Antibody substitutions against a DUF4160 protein

The target is a DUF4160 domain-containing protein from Burkholderiales, possibly just one domain of it. The site combines strands with neighbouring helices and mixes charged side chains with exposed leucines.

Target sequence: MKPKIAWVILNMPAVLPPFRAWRIVIYPNDHRPPHVHVLGVEEHARFELLCDLARVKLYSQKGFTLQQLRQLAAYLTRHIGQLCQQWENIHG

Starting antibody, heavy and light variable domains: VH: EVQLVESGGGLVQPGGSLRLSCAASGFNFRENSMHWVRQAPGKGLEWVASIDGYDGNTYYADSVKGRFTISADTSKNTAYLQMNSLRAEDTAVYYCARSSIGLTLNPEDDVTYWGQGTLVTVSS VL: DIQMTQSPSSLSASVGDRVTITCRASQDIDDWLAWYQQKPGKAPKLLIYSASNLASGVPSRFSGSRSGTDFTLTISSLQPEDFATYYCQQIYIVSDVLTFGQGTKVEIK

Modelled complex:
Amino acid sequence: MKPKIAWVILNMPAVLPPFRAWRIVIYPNDHRPPHVHVLGVEEHARFELLCDLARVKLYSQKGFTLQQLRQLAAYLTRHIGQLCQQWENIHG
Amino acid sequence: EVQLVESGGGLVQPGGSLRLSCAASGFNFRENSMHWVRQAPGKGLEWVASIDGYDGNTYYADSVKGRFTISADTSKNTAYLQMNSLRAEDTAVYYCARSSIGLTLNPEDDVTYWGQGTLVTVSS
Amino acid sequence: DIQMTQSPSSLSASVGDRVTITCRASQDIDDWLAWYQQKPGKAPKLLIYSASNLASGVPSRFSGSRSGTDFTLTISSLQPEDFATYYCQQIYIVSDVLTFGQGTKVEIK
Repeated sequence: MKPKIAWVILNMPAVLPPFRAWRIVIYPNDHRPPHVHVLGVEEHARFELLCDLARVKLYSQKGFTLQQLRQLAAYLTRHIGQLCQQWENIHG
Repeated sequence: EVQLVESGGGLVQPGGSLRLSCAASGFNFRENSMHWVRQAPGKGLEWVASIDGYDGNTYYADSVKGRFTISADTSKNTAYLQMNSLRAEDTAVYYCARSSIGLTLNPEDDVTYWGQGTLVTVSS
Repeated sequence: DIQMTQSPSSLSASVGDRVTITCRASQDIDDWLAWYQQKPGKAPKLLIYSASNLASGVPSRFSGSRSGTDFTLTISSLQPEDFATYYCQQIYIVSDVLTFGQGTKVEIK
């Protein structure tokens, strides 16, 4: 029997591989509209998932540079289909 | 090509009303925020109102809250500014402007783009 | 909310002069700032984005820099077509409020 992958505590809110040192997560207790959190040691950003446009919108941030936020937005947009599906799996 | 064309400016008496229109083309209205920015004669730029093209949320400068209403008709790619209870200090050139609702890899695309403006004169 | 304080409000200069205009943000905004040029009867035109990047078609005599919350627009050798009013603006990304400096009018001496 293969062990059930215990992604629960450490990986359940994480929905993509980290971008550099920053984790990409969806919290189970969050409310619509669809969004993701990007978490570093001192940094936090929230990006709204505009699923029908296949784009993201920065909602709030602390600690990131503009260049970092553009790179994050590009990374999230590249994976938007997966992120939107994972939002619906968690909150749907 | 992106275009923003304002119309509806003119002469109006204090206490009157006027509706400005901003016809937009060359971009997806739902991917942008639309703004009204005014400039009184010889003065600086003053933000007036904004509307998010995706979710329809609206925002107003304190100087116009309760008197002005920004709206959009996405089927016509047009933003509007309904101006009521006009005062002499509302006299200005009114610019329509747009910005992206999201960040792109080209930072130049995230800045404000402007129409040519329409003059509103509030005078007896 | 972030306030942008621009100085000077006006200056007089001659063709060929080096001109420096300053904009200060009320809090750290990293490089989230643009500079615009406005000529009478015209809409503002983008000069500098992300504090220091020259926009397409803008002459290289224009440059921007940042030190902390202080932002500087420099015209290295003023030309006749540069007599205009200049505005800084916080780049709009997480606020639905556009924030401008008060403007700097550059006049011929």

Every structure and binding effect here is computed rather than measured. Residues marked heavy or light belong to the antibody and all others to the target, with numbering sequential along each chain. Each round alters the parent sequence, the best design so far, and is compared with it.

1. Light W32 in CDR-L1 rests against L66 and L69, and light I93 in CDR-L3 against L58. How does affinity change with light W32Y and I93T? Predicted affinity falls, and the variant has no reliable pose. Both substitutions shrink the greasy surface offered to leucines, though either could be responsible.

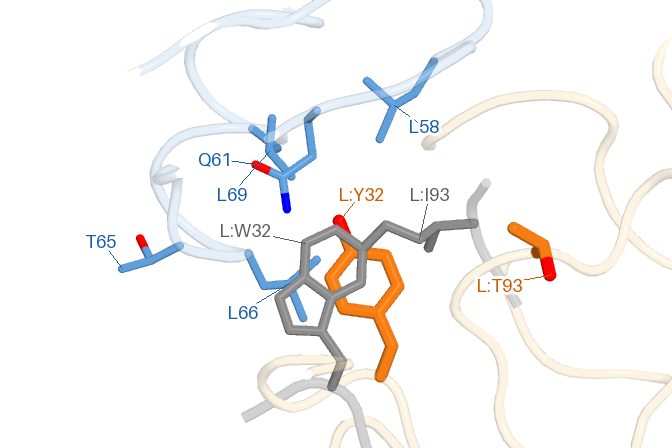
Light W32Y and I93T near L58, L66 and L69, with old side chains gray, new ones orange and target residues blue. The close-ups each come from a single predicted structure, whose polar contacts are dashed; the text follows the consensus of the predictions, so the two can differ.

2. Heavy R30 in CDR-H1 forms a salt bridge with D52, as heavy D110 in CDR-H3 does with R70. What effect do heavy R30H and D110E have? Computed affinity decreases. The complex cannot be modelled with confidence, but histidine is mostly uncharged and glutamate reaches farther than aspartate, so either bridge might suffer.

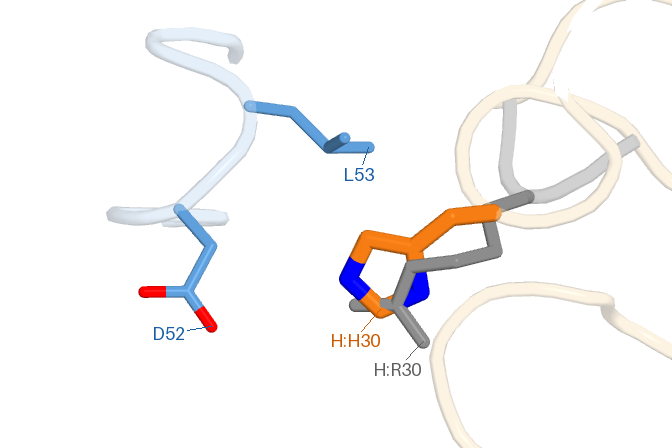
Heavy R30H beside D52 and L53.

3. Heavy Y54 in CDR-H2 lies against L50, D52 and L53 and hydrogen-bonds to D52, while light S50 in CDR-L2 grazes R70. Would heavy Y54W with light S50N make a better binder? Probably not; the prediction is far worse, with no dependable pose. Tryptophan's greater bulk and lack of a hydroxyl are possible causes.

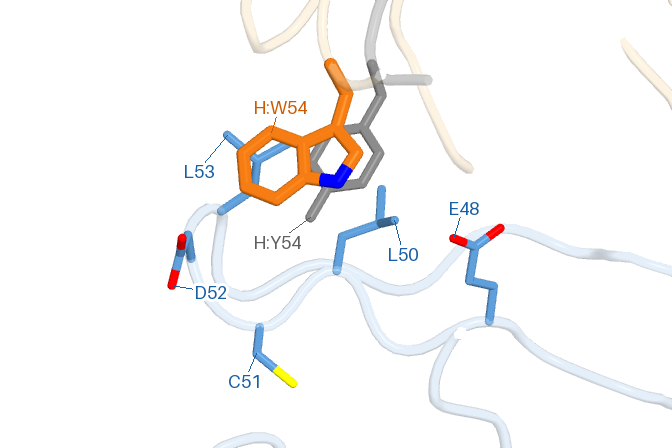
Heavy Y54W near L50, D52 and L53.

4. Light S50 still only brushes R70. Is binding impaired by light S50D alone? Not at all; predicted binding is enhanced. The aspartate meets L66 and forms a salt bridge with R70, and this charge pairing likely outweighs the loss of heavy T104's backbone hydrogen bond to that arginine. The variant becomes the parent sequence.

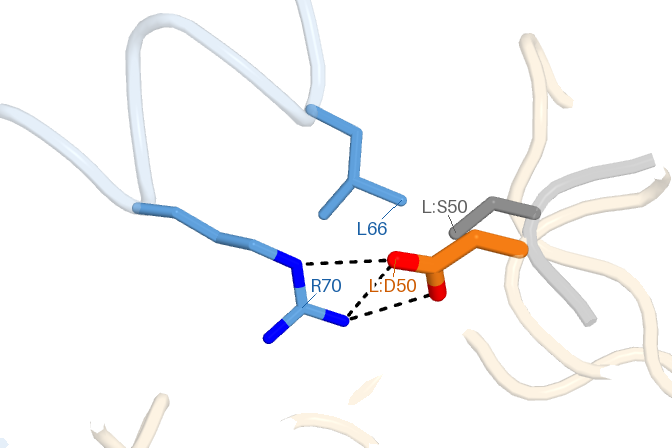
Light S50D beside L66 and R70.

5. Heavy D55 in CDR-H2 pairs with K57, and light I93 now has no lasting contact. What is the net effect of heavy D55G and light I93K? A gain in predicted binding. Glycine gives up the salt bridge and lysine only skims L58, so neither obviously explains it. Neighbours may contribute: heavy I101 reaches K57, light W32 meets L69 and light V94 reaches S60. Both substitutions carry forward.

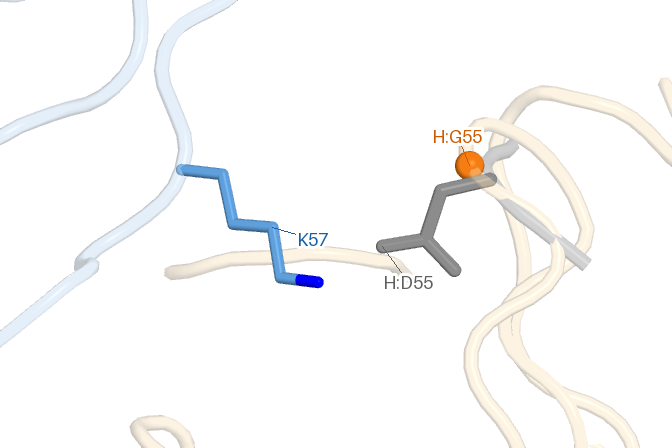
Heavy D55G beside K57.

6. Light D50 touches L66 and pairs with R70, while light V94 in CDR-L3 sits against L58 and S60. Do light D50V and V94L leave binding intact? No, predicted binding is severely impaired and the pose is uncertain. Valine cannot pair with arginine, and the longer leucine may crowd the strand.

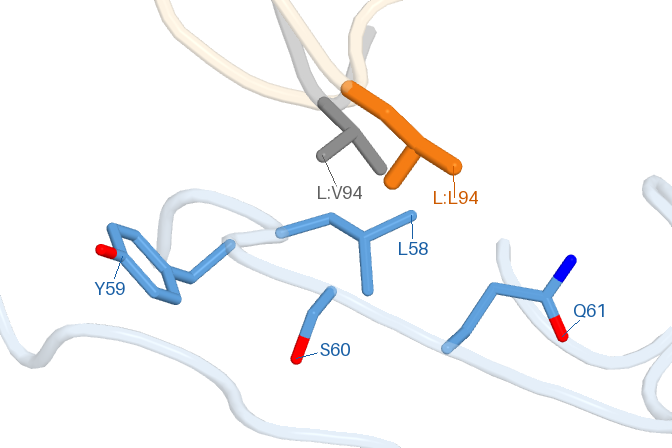
Light V94L near L58, Y59 and S60.

7. Heavy G102 in CDR-H3 hardly reaches V56 and K57, and light D50 retains its bridge to R70. How does affinity change with heavy G102I and light D50S? Predicted affinity holds steady. Isoleucine settles against R55, serine loses the bridge, and heavy T104 regains its bond to R70. Gains and losses may cancel, and the parent sequence stays.

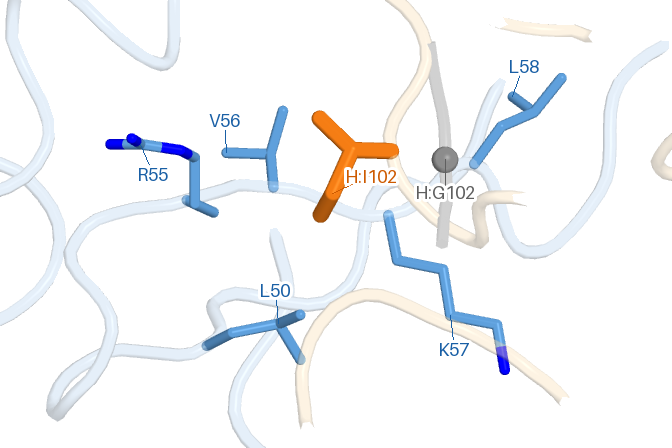
Heavy G102I near R55, V56 and K57.

8. Heavy R30 pairs with D52, and light K93 skims L58. What effect do heavy R30K and light K93W have? Computed affinity decreases sharply, leaving no trustworthy pose. Lysine keeps the charge but lacks arginine's broad hydrogen-bonding head; alternatively, tryptophan may not fit.

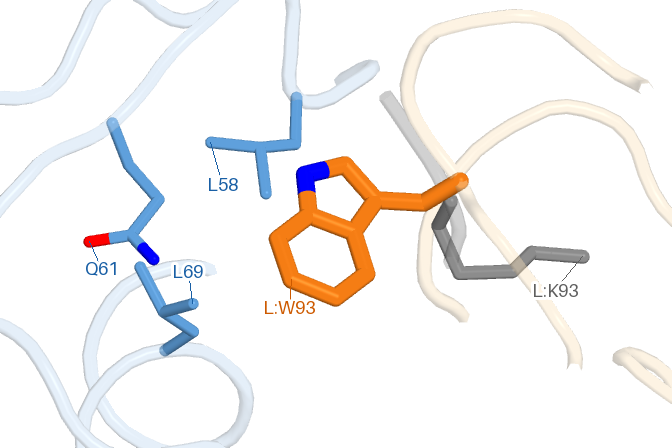
Light K93W near L58, Q61 and L69.

9. Heavy Y54 covers L50 and L53 while bonding to D52, and heavy L105 in CDR-H3 contacts A74. Would heavy Y54Q with L105E make a better binder? Probably not; it looks far worse in the prediction, with no settled pose. Both put polar groups against nonpolar surface, which plausibly costs packing.

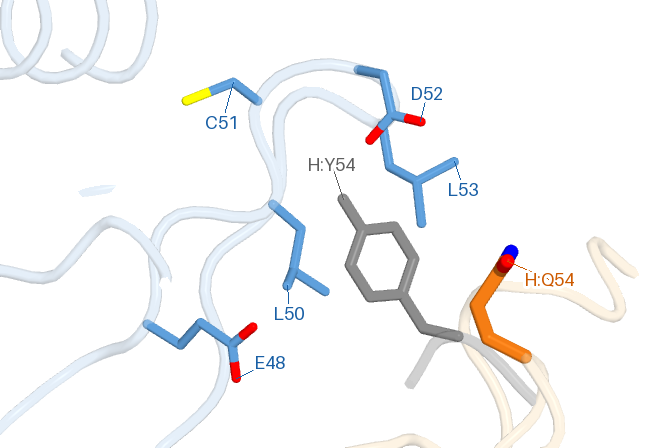
Heavy Y54Q, laid onto the parent sequence's pose, near L50, D52 and L53.

10. Heavy D110 pairs with R70, while light Y92 in CDR-L3 brushes Q61. Is binding impaired by heavy D110Y and light Y92L? Yes, greatly, by prediction. The new tyrosine only grazes R70 and the leucine L66, while heavy L103 and P107 lose their packing against R70. Removing the arginine's acidic partner may unsettle the loop around it, though the light substitution could contribute.

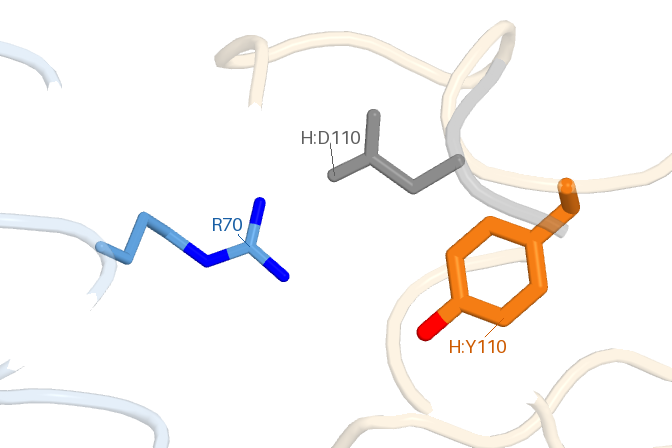
Heavy D110Y beside R70.

11. Heavy R30 bridges to D52, and light V94 contacts L58 and S60. What is the net effect of heavy R30F and light V94I? A large loss in predicted binding, without a reliable pose. Phenylalanine cannot form the bridge, and isoleucine, like leucine in round 6, may be too large for valine's place.

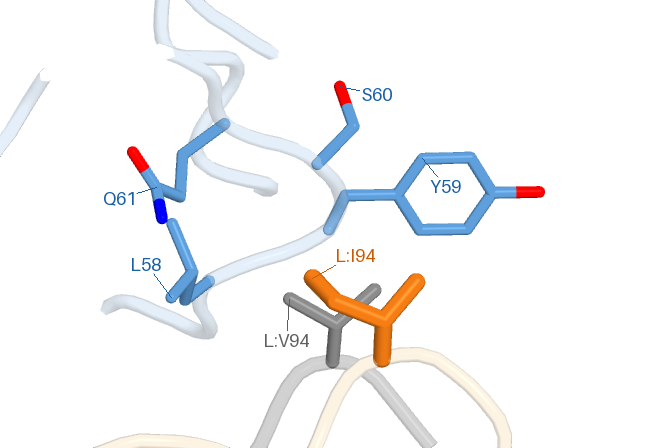
Light V94I near L58, Y59 and S60.

12. Heavy L103 in CDR-H3 nestles against L66, L69 and R70, and light Y92 lightly touches Q61. Do heavy L103N and light Y92V leave binding intact? No, modelled binding is badly impaired and no convincing pose emerges. Polar asparagine probably suits this leucine patch poorly, although losing the tyrosine may also matter.

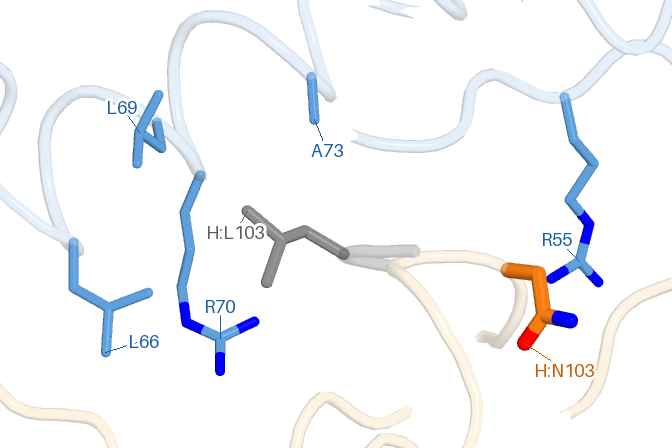
Heavy L103N, laid onto the parent sequence's pose, near L66, L69 and R70.

13. Light D30 in CDR-L1 rests on T65 and hydrogen-bonds to the backbone of L66. How does affinity change with light D30S? Predicted affinity falls steeply. Serine scarcely reaches either residue, and light V94 loses S60. Aspartate probably caps the start of the helix, where exposed backbone amides welcome a negative charge, and serine seems too short to do so.

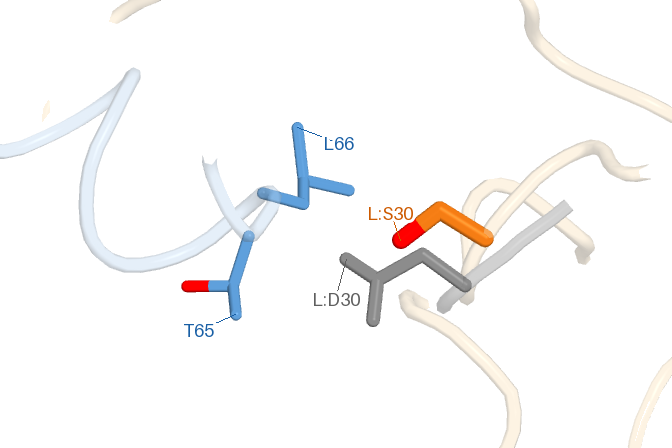
Light D30S beside T65 and L66.

14. Heavy G102 makes only glancing contact with V56 and K57, and heavy T112 in CDR-H3 has no steady partner. What effect do heavy G102F and T112I have? Computed affinity increases. Phenylalanine lies against L50, R55 and V56, heavy T104 recovers its bond to R70, and heavy L105 also meets that arginine. The ring probably fills space that glycine leaves empty, though the isoleucine, still away from the target, could help indirectly. Both carry forward.

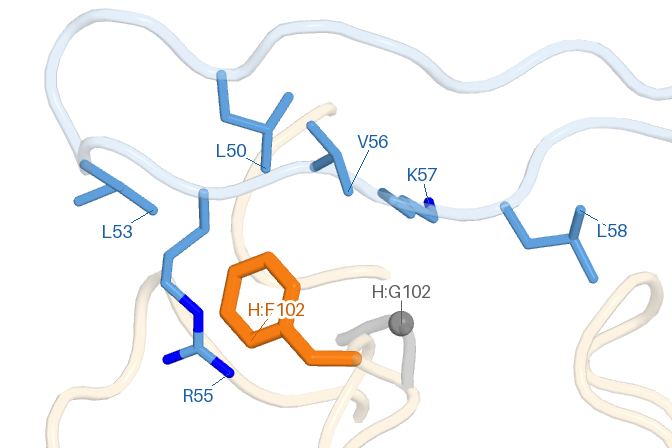
Heavy G102F near L50, R55 and V56.

15. Heavy G55 has no lasting contact, while light D50 touches L66 and pairs with R70. Would heavy G55D with light D50S make a better binder? Probably, yes; predicted binding improves. Aspartate restores the bridge to K57, despite lying near the acidic E48, and serine now hydrogen-bonds to R70. Both starting residues return in the new parent sequence, suggesting that their value depends on their surroundings.

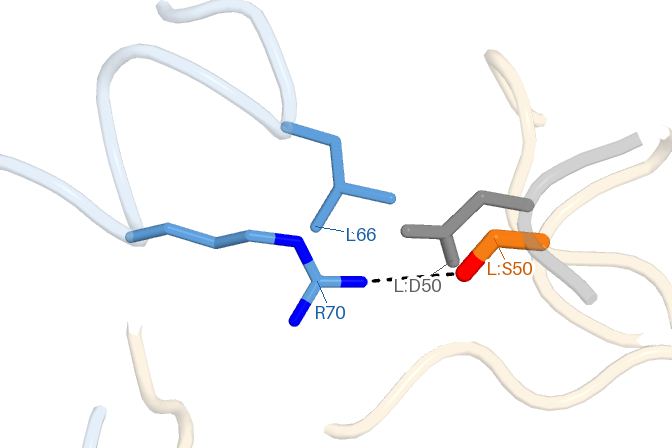
Light D50S beside L66 and R70.

16. Heavy Y54 contacts L50 and L53 and bonds to D52, while heavy D55 pairs with K57 near E48. Is binding impaired by heavy Y54F and D55F? Yes, in the prediction it is. Heavy F54 keeps the packing without the hydrogen bond, and heavy F55 trades its bridge for contact with P33, E48 and L50. Extra nonpolar contact apparently fails to repay the polar losses.

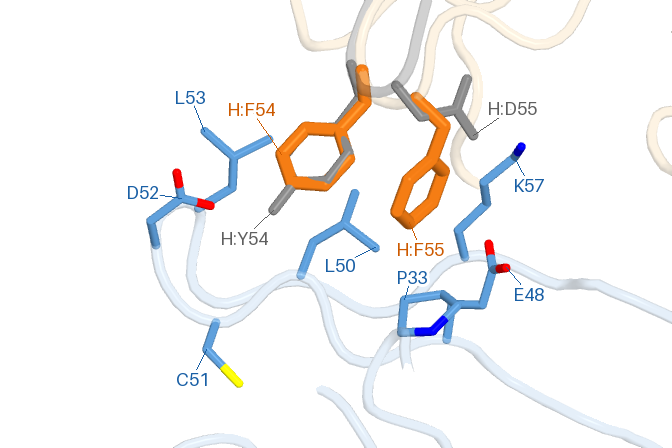
Heavy Y54F and D55F near P33, E48, L50, D52 and K57.

17. Heavy F102 covers L50, R55 and V56, and heavy P107 in CDR-H3 leans on R70. What is the net effect of heavy F102L and P107D? A large loss in predicted binding. Leucine retains only R55, aspartate hardly touches R70, and heavy D55 loses its bridge to K57. Reduced packing, or a looser loop without proline, could explain it.

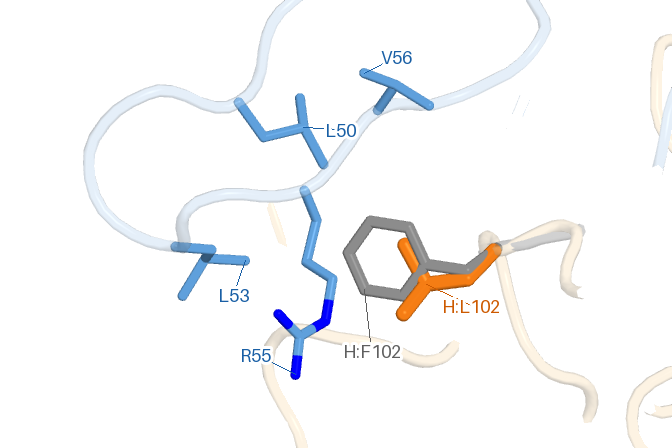
Heavy F102L near L50, R55 and V56.

18. Heavy F102 spans the same patch, while heavy L105 contacts R70, Q71 and A74. Do heavy F102Q and L105S leave binding intact? No, predicted binding is far weaker. Glutamine keeps only R55 and serine has no steady contact, so lost packing on both strand and helix is the likely cause.

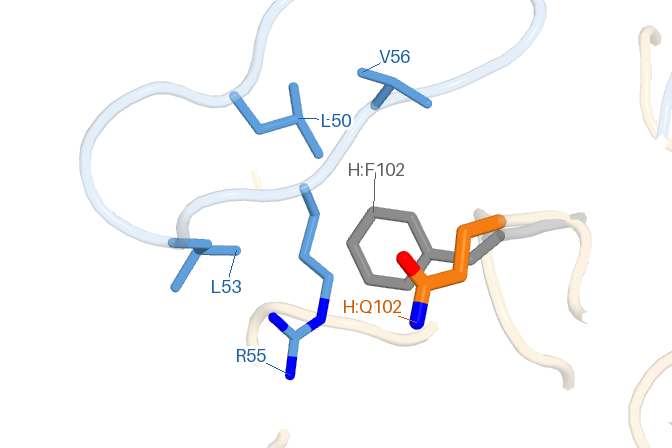
Heavy F102Q near L50, R55 and V56.

The best design comes from round 15. It has a confidently modelled interface and is predicted to bind far better than the start, from which it differs by heavy G102F, heavy T112I and light I93K.

Final sequence: VH: EVQLVESGGGLVQPGGSLRLSCAASGFNFRENSMHWVRQAPGKGLEWVASIDGYDGNTYYADSVKGRFTISADTSKNTAYLQMNSLRAEDTAVYYCARSSIFLTLNPEDDVIYWGQGTLVTVSS VL: DIQMTQSPSSLSASVGDRVTITCRASQDIDDWLAWYQQKPGKAPKLLIYSASNLASGVPSRFSGSRSGTDFTLTISSLQPEDFATYYCQQIYKVSDVLTFGQGTKVEIK

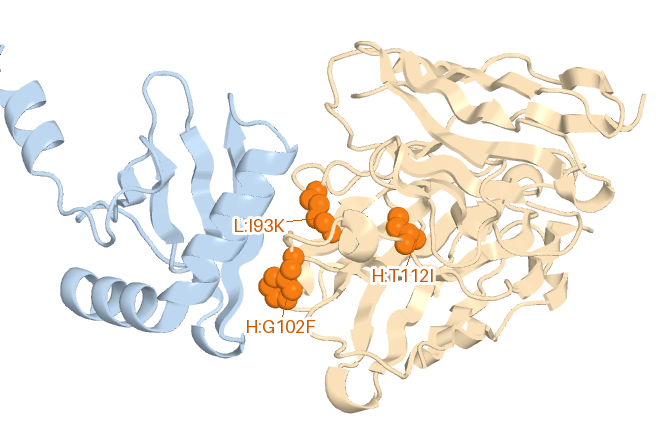
The final complex, with the target pale blue, the antibody pale orange and side chains that differ from the start as orange spheres.

What does this target want from a binder? The predictions favor a hydrophobic CDR-H3, with an aromatic ring at heavy 102 over L50, R55 and V56, and leucines at heavy 103 and 105 along the helix. Light W32 and a compact light V94 extend the packing to L66 and L58.

Around this core they favor well-placed polar partners: light D30 at the L66 backbone, heavy R30 and Y54 at D52, heavy D52 at K57, and heavy D110 at R70. Heavy 55 and light 50 are more adaptable, depending on their neighbours.

They argue against shortening light D30 to serine, making the core polar, enlarging light V94, or trading the polar bonds to D52 and R70 for bulk alone. Of these warnings, only the first rests on an isolated substitution; the others are inferred from pairs.